The starting design was an 83-residue minibinder that laid helices 1 and 4 against its target, a CRM domain-containing protein.

Target sequence: MSLTSKQRAFLNSQAHTLKPIIQIGKNGLNDQIKTSVRQALDARELIKVTLLQNTDENIHEVAEILEEEIGVDTVQKIGRILILFKQSSKKENRKISKKVKEI

Starting binder: SKDFYVVLFDMLEAVMDVFEKPGKREEIRKLIIKAAGKLSKKAAKKIKNASDEDFMETVLLIFRAGGDKKLVEEVYKEAKKLQ

Co-folded model of the target and the binder:
Amino acid sequence: MSLTSKQRAFLNSQAHTLKPIIQIGKNGLNDQIKTSVRQALDARELIKVTLLQNTDENIHEVAEILEEEIGVDTVQKIGRILILFKQSSKKENRKISKKVKEI
Amino acid sequence: SKDFYVVLFDMLEAVMDVFEKPGKREEIRKLIIKAAGKLSKKAAKKIKNASDEDFMETVLLIFRAGGDKKLVEEVYKEAKKLQ
Repeated sequence: MSLTSKQRAFLNSQAHTLKPIIQIGKNGLNDQIKTSVRQALDARELIKVTLLQNTDENIHEVAEILEEEIGVDTVQKIGRILILFKQSSKKENRKISKKVKEI
Repeated sequence: SKDFYVVLFDMLEAVMDVFEKPGKREEIRKLIIKAAGKLSKKAAKKIKNASDEDFMETVLLIFRAGGDKKLVEEVYKEAKKLQ
């Protein structure tokens, strides 16, 4: 499912104050980081991920892998920051995705 | 009631807020090393040996693997006191 422009604008407004709680460093996008992304989205639905300067990873390639393997929506790429969205599998955590659906 | 991963990522955000502040980095490191020691000596050593660049990733991986919700809640509360 692709996000509309209105839904993206809403998600970006919600993401403005988020801290990048997942950081990708010299060990790259490994399985433990992928698991952490999956779990963070299940808890919060909207997260920032930062590619640290010591990583060799390409932000576009990271976004593609996460979209393909985890099914995230990439809301935005800004420099070294990814803003990612995914509806939680846990109904009690579906706060942002509920609002997204009504847009 | 919050599940473990909600509490875990809330704790990480609180730790990051303190770690970013000038002059508070050593205090939060000591807190995290002590808390990781309650999981294991190996966990505490990994935190102690983490560079500033690797610190937040290391905290995430150690406390996620530890799976101790009560400990994560304690760390959250203590980190909030340091803010």

Helix 1 set F9 against target I21 and A40 and offered acidic side chains to target K19 and R44. Helix 4 ran past target Q23 and the target helix bearing Q32 and S36. All structures and binding effects here were computed, and none was measured experimentally.

## Round 1: F9V

F9V was predicted to be harmful. Valine still reached target I21, A40 and R44, but lost packing against target Q39 and a backbone hydrogen bond to target R44. It probably filled this site less completely than the ring.

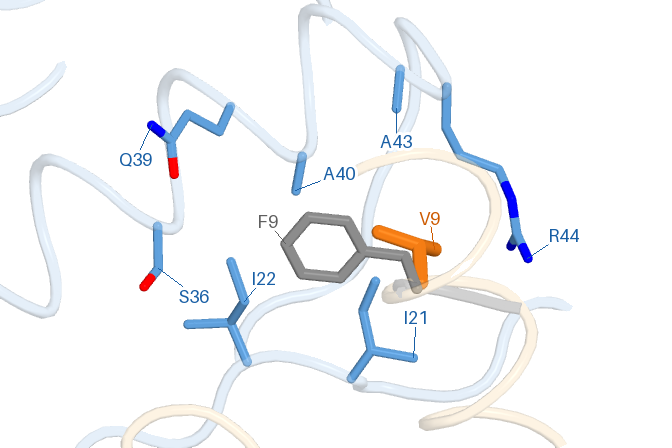
F9V near target I21, Q39, A40 and R44, with the old side chain gray, the new one orange and the target blue. These views use one predicted model apiece and draw its polar contacts as dashes; the discussion ignores those that don't recur across predictions.

## Round 2: Y5F+M16Q

Predicted affinity was far lower with Y5F+M16Q. Removing the tyrosine hydroxyl cost a hydrogen bond to target Q39, while glutamine traded methionine's packing against target K19 and P20 for a hydrogen bond to that proline's backbone. Either helix 1 change could have been responsible.

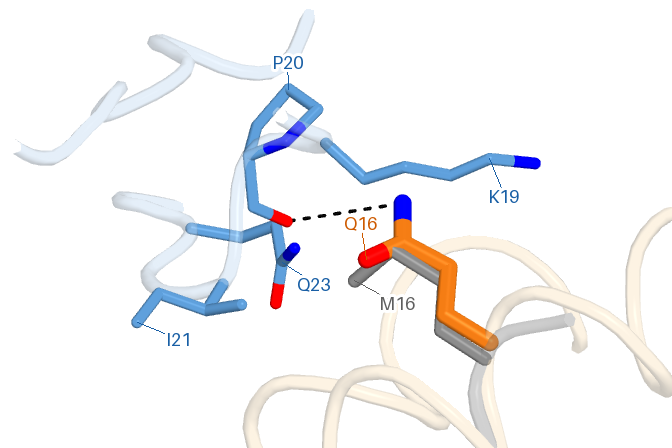
M16Q beside target K19 and P20.

## Round 3: L61V

L61V was expected to hurt. Leucine on helix 4 had rested against target Q32, which valine only grazed, suggesting that this position needed the longer reach.

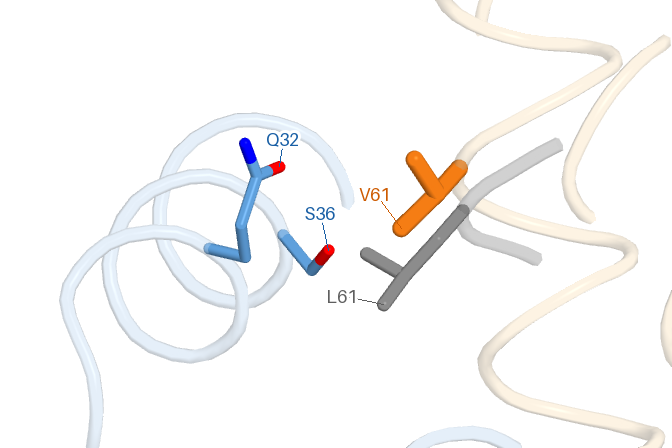
L61V with target Q32 and S36.

## Round 4: L60N

L60N was predicted to be beneficial and entered the parent sequence. Leucine had leaned on target S36, whereas asparagine hydrogen-bonded to it, plausibly a better match for a hydroxyl. Binder F9 also gained target I22, and binder E53 gained target L52 and Q53, so the benefit may have been distributed.

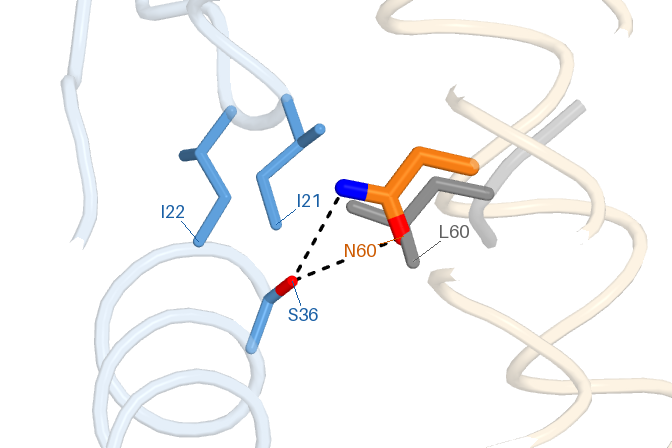
L60N near target I21, I22 and S36.

## Round 5: D54Y+M56A

D54Y+M56A was far inferior by the score. On helix 4, D54 had made a salt bridge to target K26 and a hydrogen bond to target N54, and M56 had touched target Q23. The mutant could not be placed reliably, leaving its contacts and each mutation's share unknown.

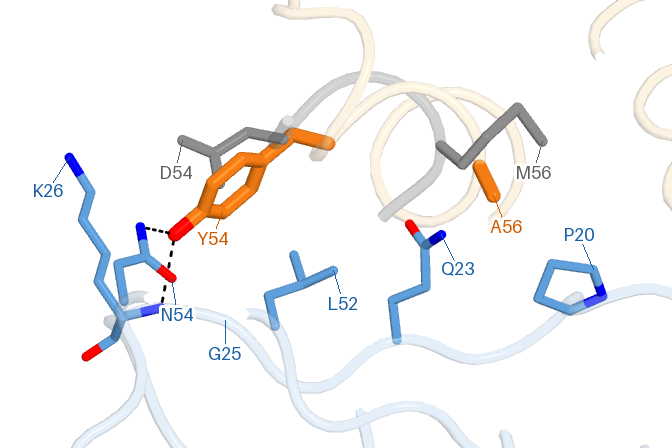
D54Y+M56A with target Q23, K26 and N54.

## Round 6: G23E+A43D

G23E+A43D was predicted to be helpful, and both mutations were kept. Neither position, on binder helices 2 and 3, steadily touched the target before or after. Binder R64 gained target Q39 while binder F9 lost target I22, shifts that did not explain the improvement.

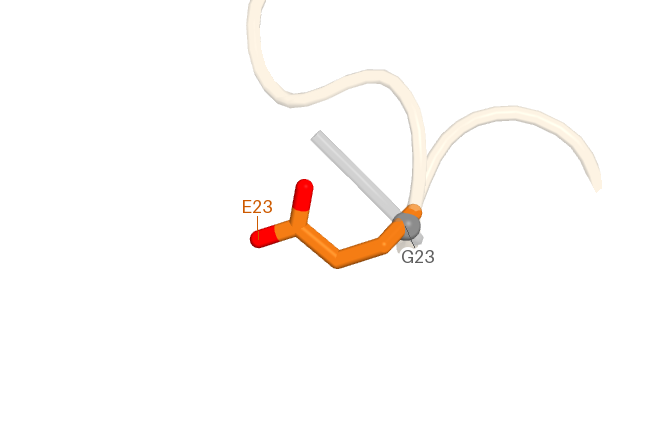
G23E, with no target residue near enough to draw.

## Round 7: E20D+D43Y

Predicted affinity fell with E20D+D43Y. The shorter acid retained the salt bridge to target K19, and binder position 43 stayed off the interface. The contacts gave no clear cause, and neither mutation could be singled out.

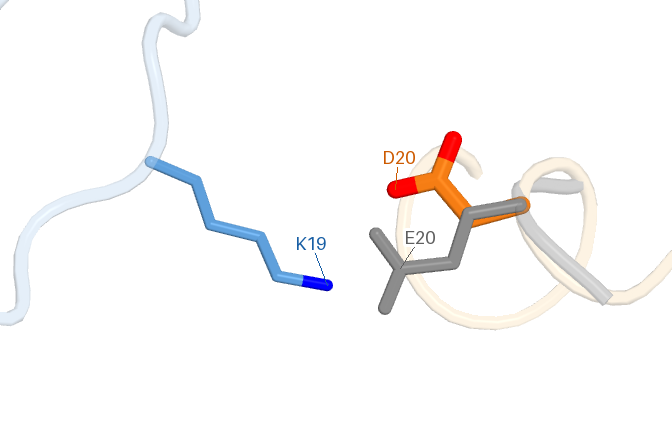
E20D beside target K19.

## Round 8: D54A

D54A was predicted to be strongly deleterious. Alanine gave up the salt bridge to target K26 and the hydrogen bond to target N54, merely brushing target L52. Binder M56 was intact this time, so losing the carboxylate beside these target loops appeared sufficient for a large penalty.

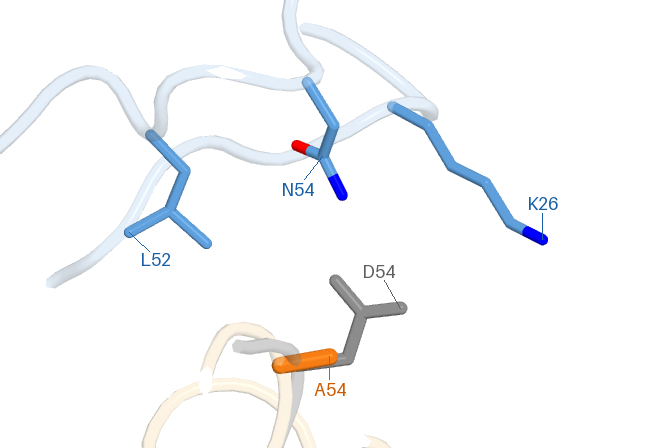
D54A among target K26, L52 and N54.

## Round 9: E20Y+L61S

E20Y+L61S was expected to hurt binding. Tyrosine lost the salt bridge to target K19 and found no steady replacement. Serine exchanged leucine's packing against target Q32 and I33 for a hydrogen bond to that glutamine. Three packing contacts elsewhere also disappeared, so the cost had several possible sources.

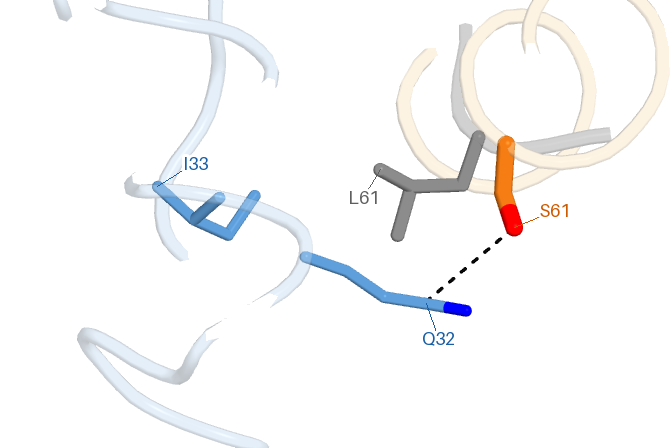
L61S with target Q32 and I33.

## Round 10: N60L

The reversion N60L lowered predicted affinity. Packing replaced the hydrogen bond to target S36, while binder E53 and E57 lost contacts with target Q53 and Q23, respectively. Binder R64 picked up a hydrogen bond to the serine, apparently without compensating. As in round 4, asparagine was preferred.

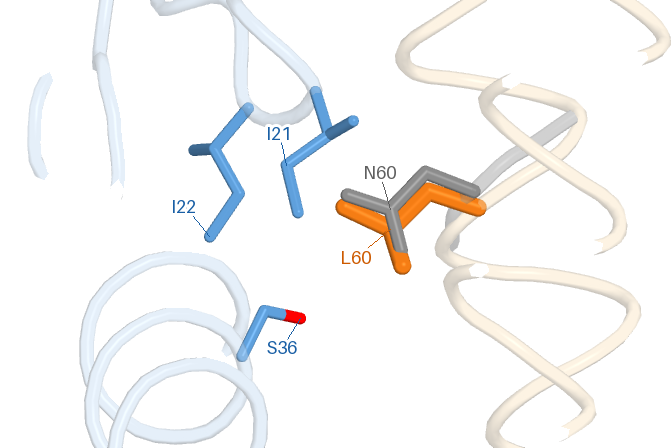
N60L near target I21, I22 and S36.

## Round 11: D10H

D10H was predicted to be very harmful. Histidine on helix 1 still hydrogen-bonded to target R44, but the aspartate's salt bridge was gone, as was binder F9's backbone hydrogen bond to that arginine. A largely neutral ring was probably a poor substitute for a complementary charge.

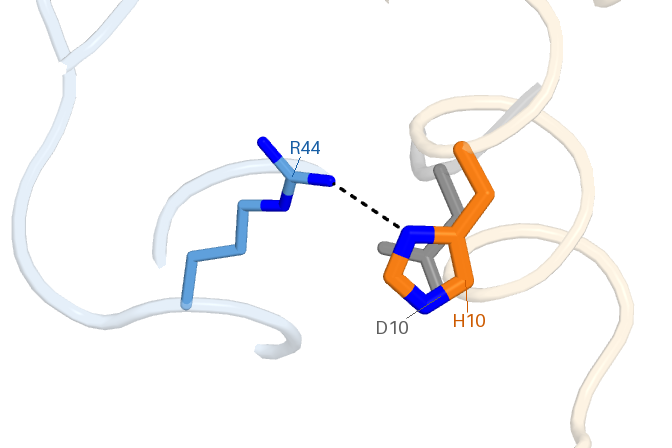
D10H beside target R44.

## Round 12: E53N

By the score, E53N was inferior to the parent sequence. Glutamate had lain against target L52 and N54 and hydrogen-bonded to the backbone of target Q53 and N54. Asparagine scarcely reached target L52, suggesting that this loop called for more length, a negative charge or both.

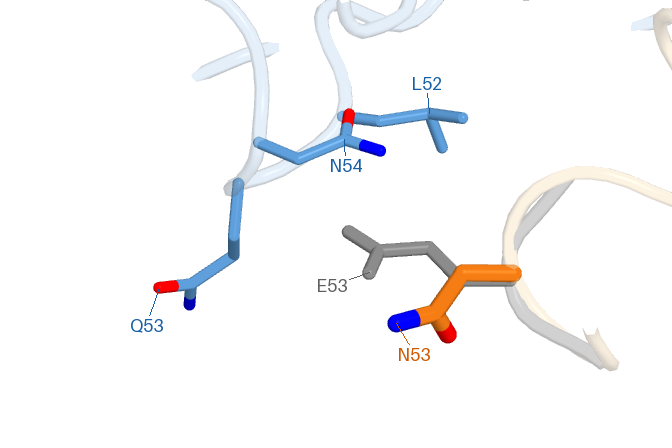
E53N with target L52, Q53 and N54.

## Round 13: R64W

With R64W, predicted affinity was much lower. Arginine on helix 4 had stretched along target T35, S36 and Q39, whereas tryptophan met target Q32 and T35. Binder M16 lost target I21 and binder E57 lost target I33, so the bulky ring may have disturbed the seating of both helices.

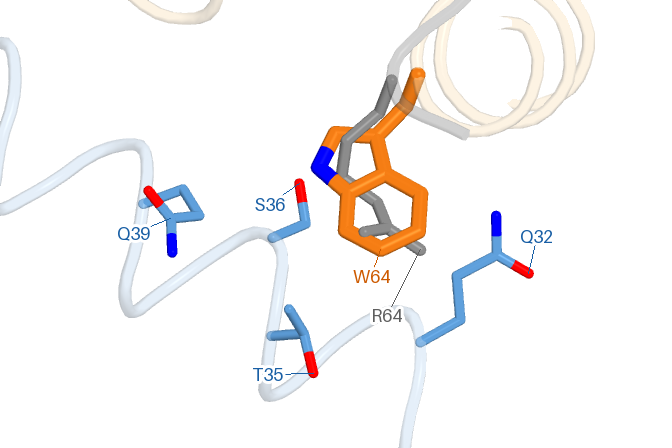
R64W near target Q32, T35, S36 and Q39.

## Round 14: R64L

R64L was expected to help and joined the parent sequence. Leucine retained target T35 and S36, while binder F9 gained target I22 and S36 and binder E57 gained target I24. A compact hydrophobic residue perhaps let the helices settle more closely. Binder Y5 lost its hydrogen bond to target Q39 with both leucine and tryptophan, so that loss could not explain their opposite outcomes.

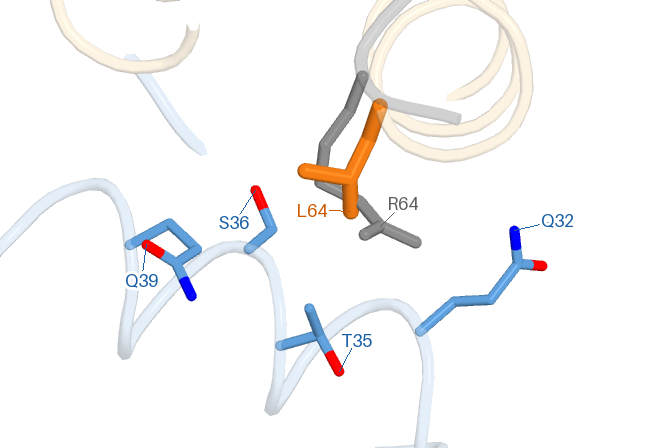
R64L near target Q32, T35, S36 and Q39.

## Round 15: M16V

M16V was predicted to be about neutral and was not carried forward. Valine kept contact with target K19 but lost target I21. New packing by binder E13 and D17 against the same lysine may have offset the loss.

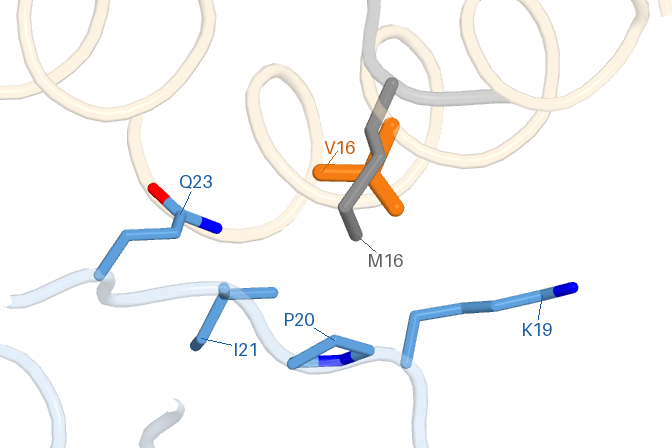
M16V beside target K19 and I21.

## Round 16: E57W

E57W was predicted to be deleterious. Tryptophan kept target Q23 and spread over target G25, K26 and L52. However, it surrendered glutamate's packing against target I24 and I33 and its hydrogen bond to the target G25 backbone, while binder E53 lost target N54. The new surface apparently did not repay those interactions.

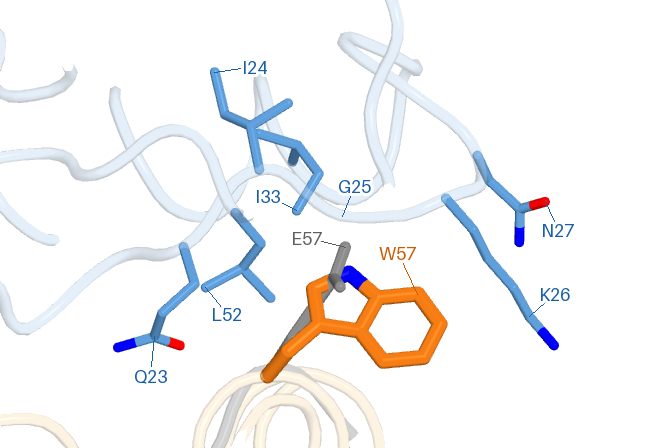
E57W among target Q23, I24, G25, K26, I33 and L52.

## Round 17: L61R

Predicted affinity dropped with L61R. Arginine stayed against target Q32 and added a backbone hydrogen bond, but binder positions 61 and 57 both lost target I33. Together with the valine result, this suggested a preference for leucine's size and nonpolar shape.

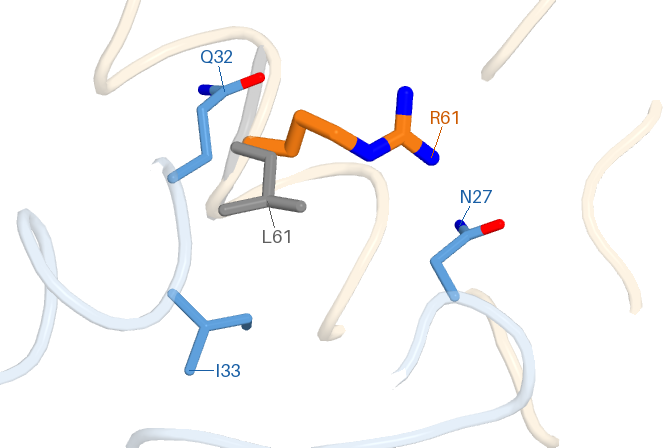
L61R near target N27, Q32 and I33.

## The resulting design

The best design carried G23E+A43D+L60N+R64L. It was far superior to the start by the score, and its interface was predicted with confidence.

Final binder: SKDFYVVLFDMLEAVMDVFEKPEKREEIRKLIIKAAGKLSKKDAKKIKNASDEDFMETVNLIFLAGGDKKLVEEVYKEAKKLQ

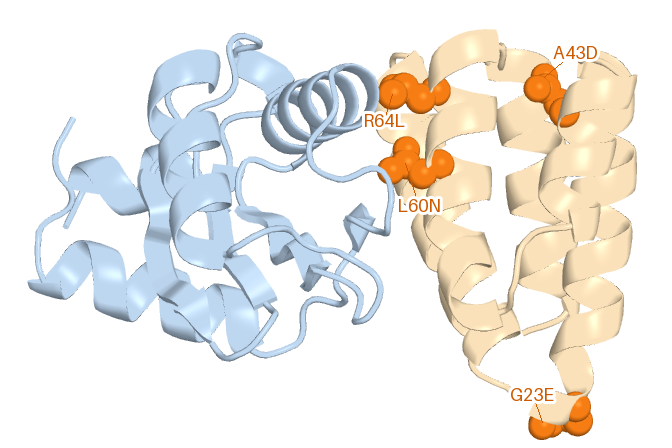
The final complex, with the target pale blue, the binder pale orange and the side chains changed from the start as orange spheres.

## What this target wants

On binder helix 1, the predictions favored a large hydrophobic residue, F9, against target I21, Q39 and A40, and an acid at position 10 facing target R44. Binder E13, D17 and E20 added salt bridges to target R44 and K19, though none was tested alone. Position 16 tolerated a smaller hydrophobic side chain.

On helix 4, they favored the acids E53, D54 and E57 along the target loops around G25 and N54, with D54 especially sensitive. Against the target helix, they preferred asparagine at 60 to hydrogen-bond with target S36, and leucines at 61 and 64 to cover target Q32, I33, T35 and S36.

The changes predicted to be worth avoiding were removing the acids at binder positions 10, 53 and 54, shrinking F9 or L61, charging position 61, and placing tryptophan at 57 or 64.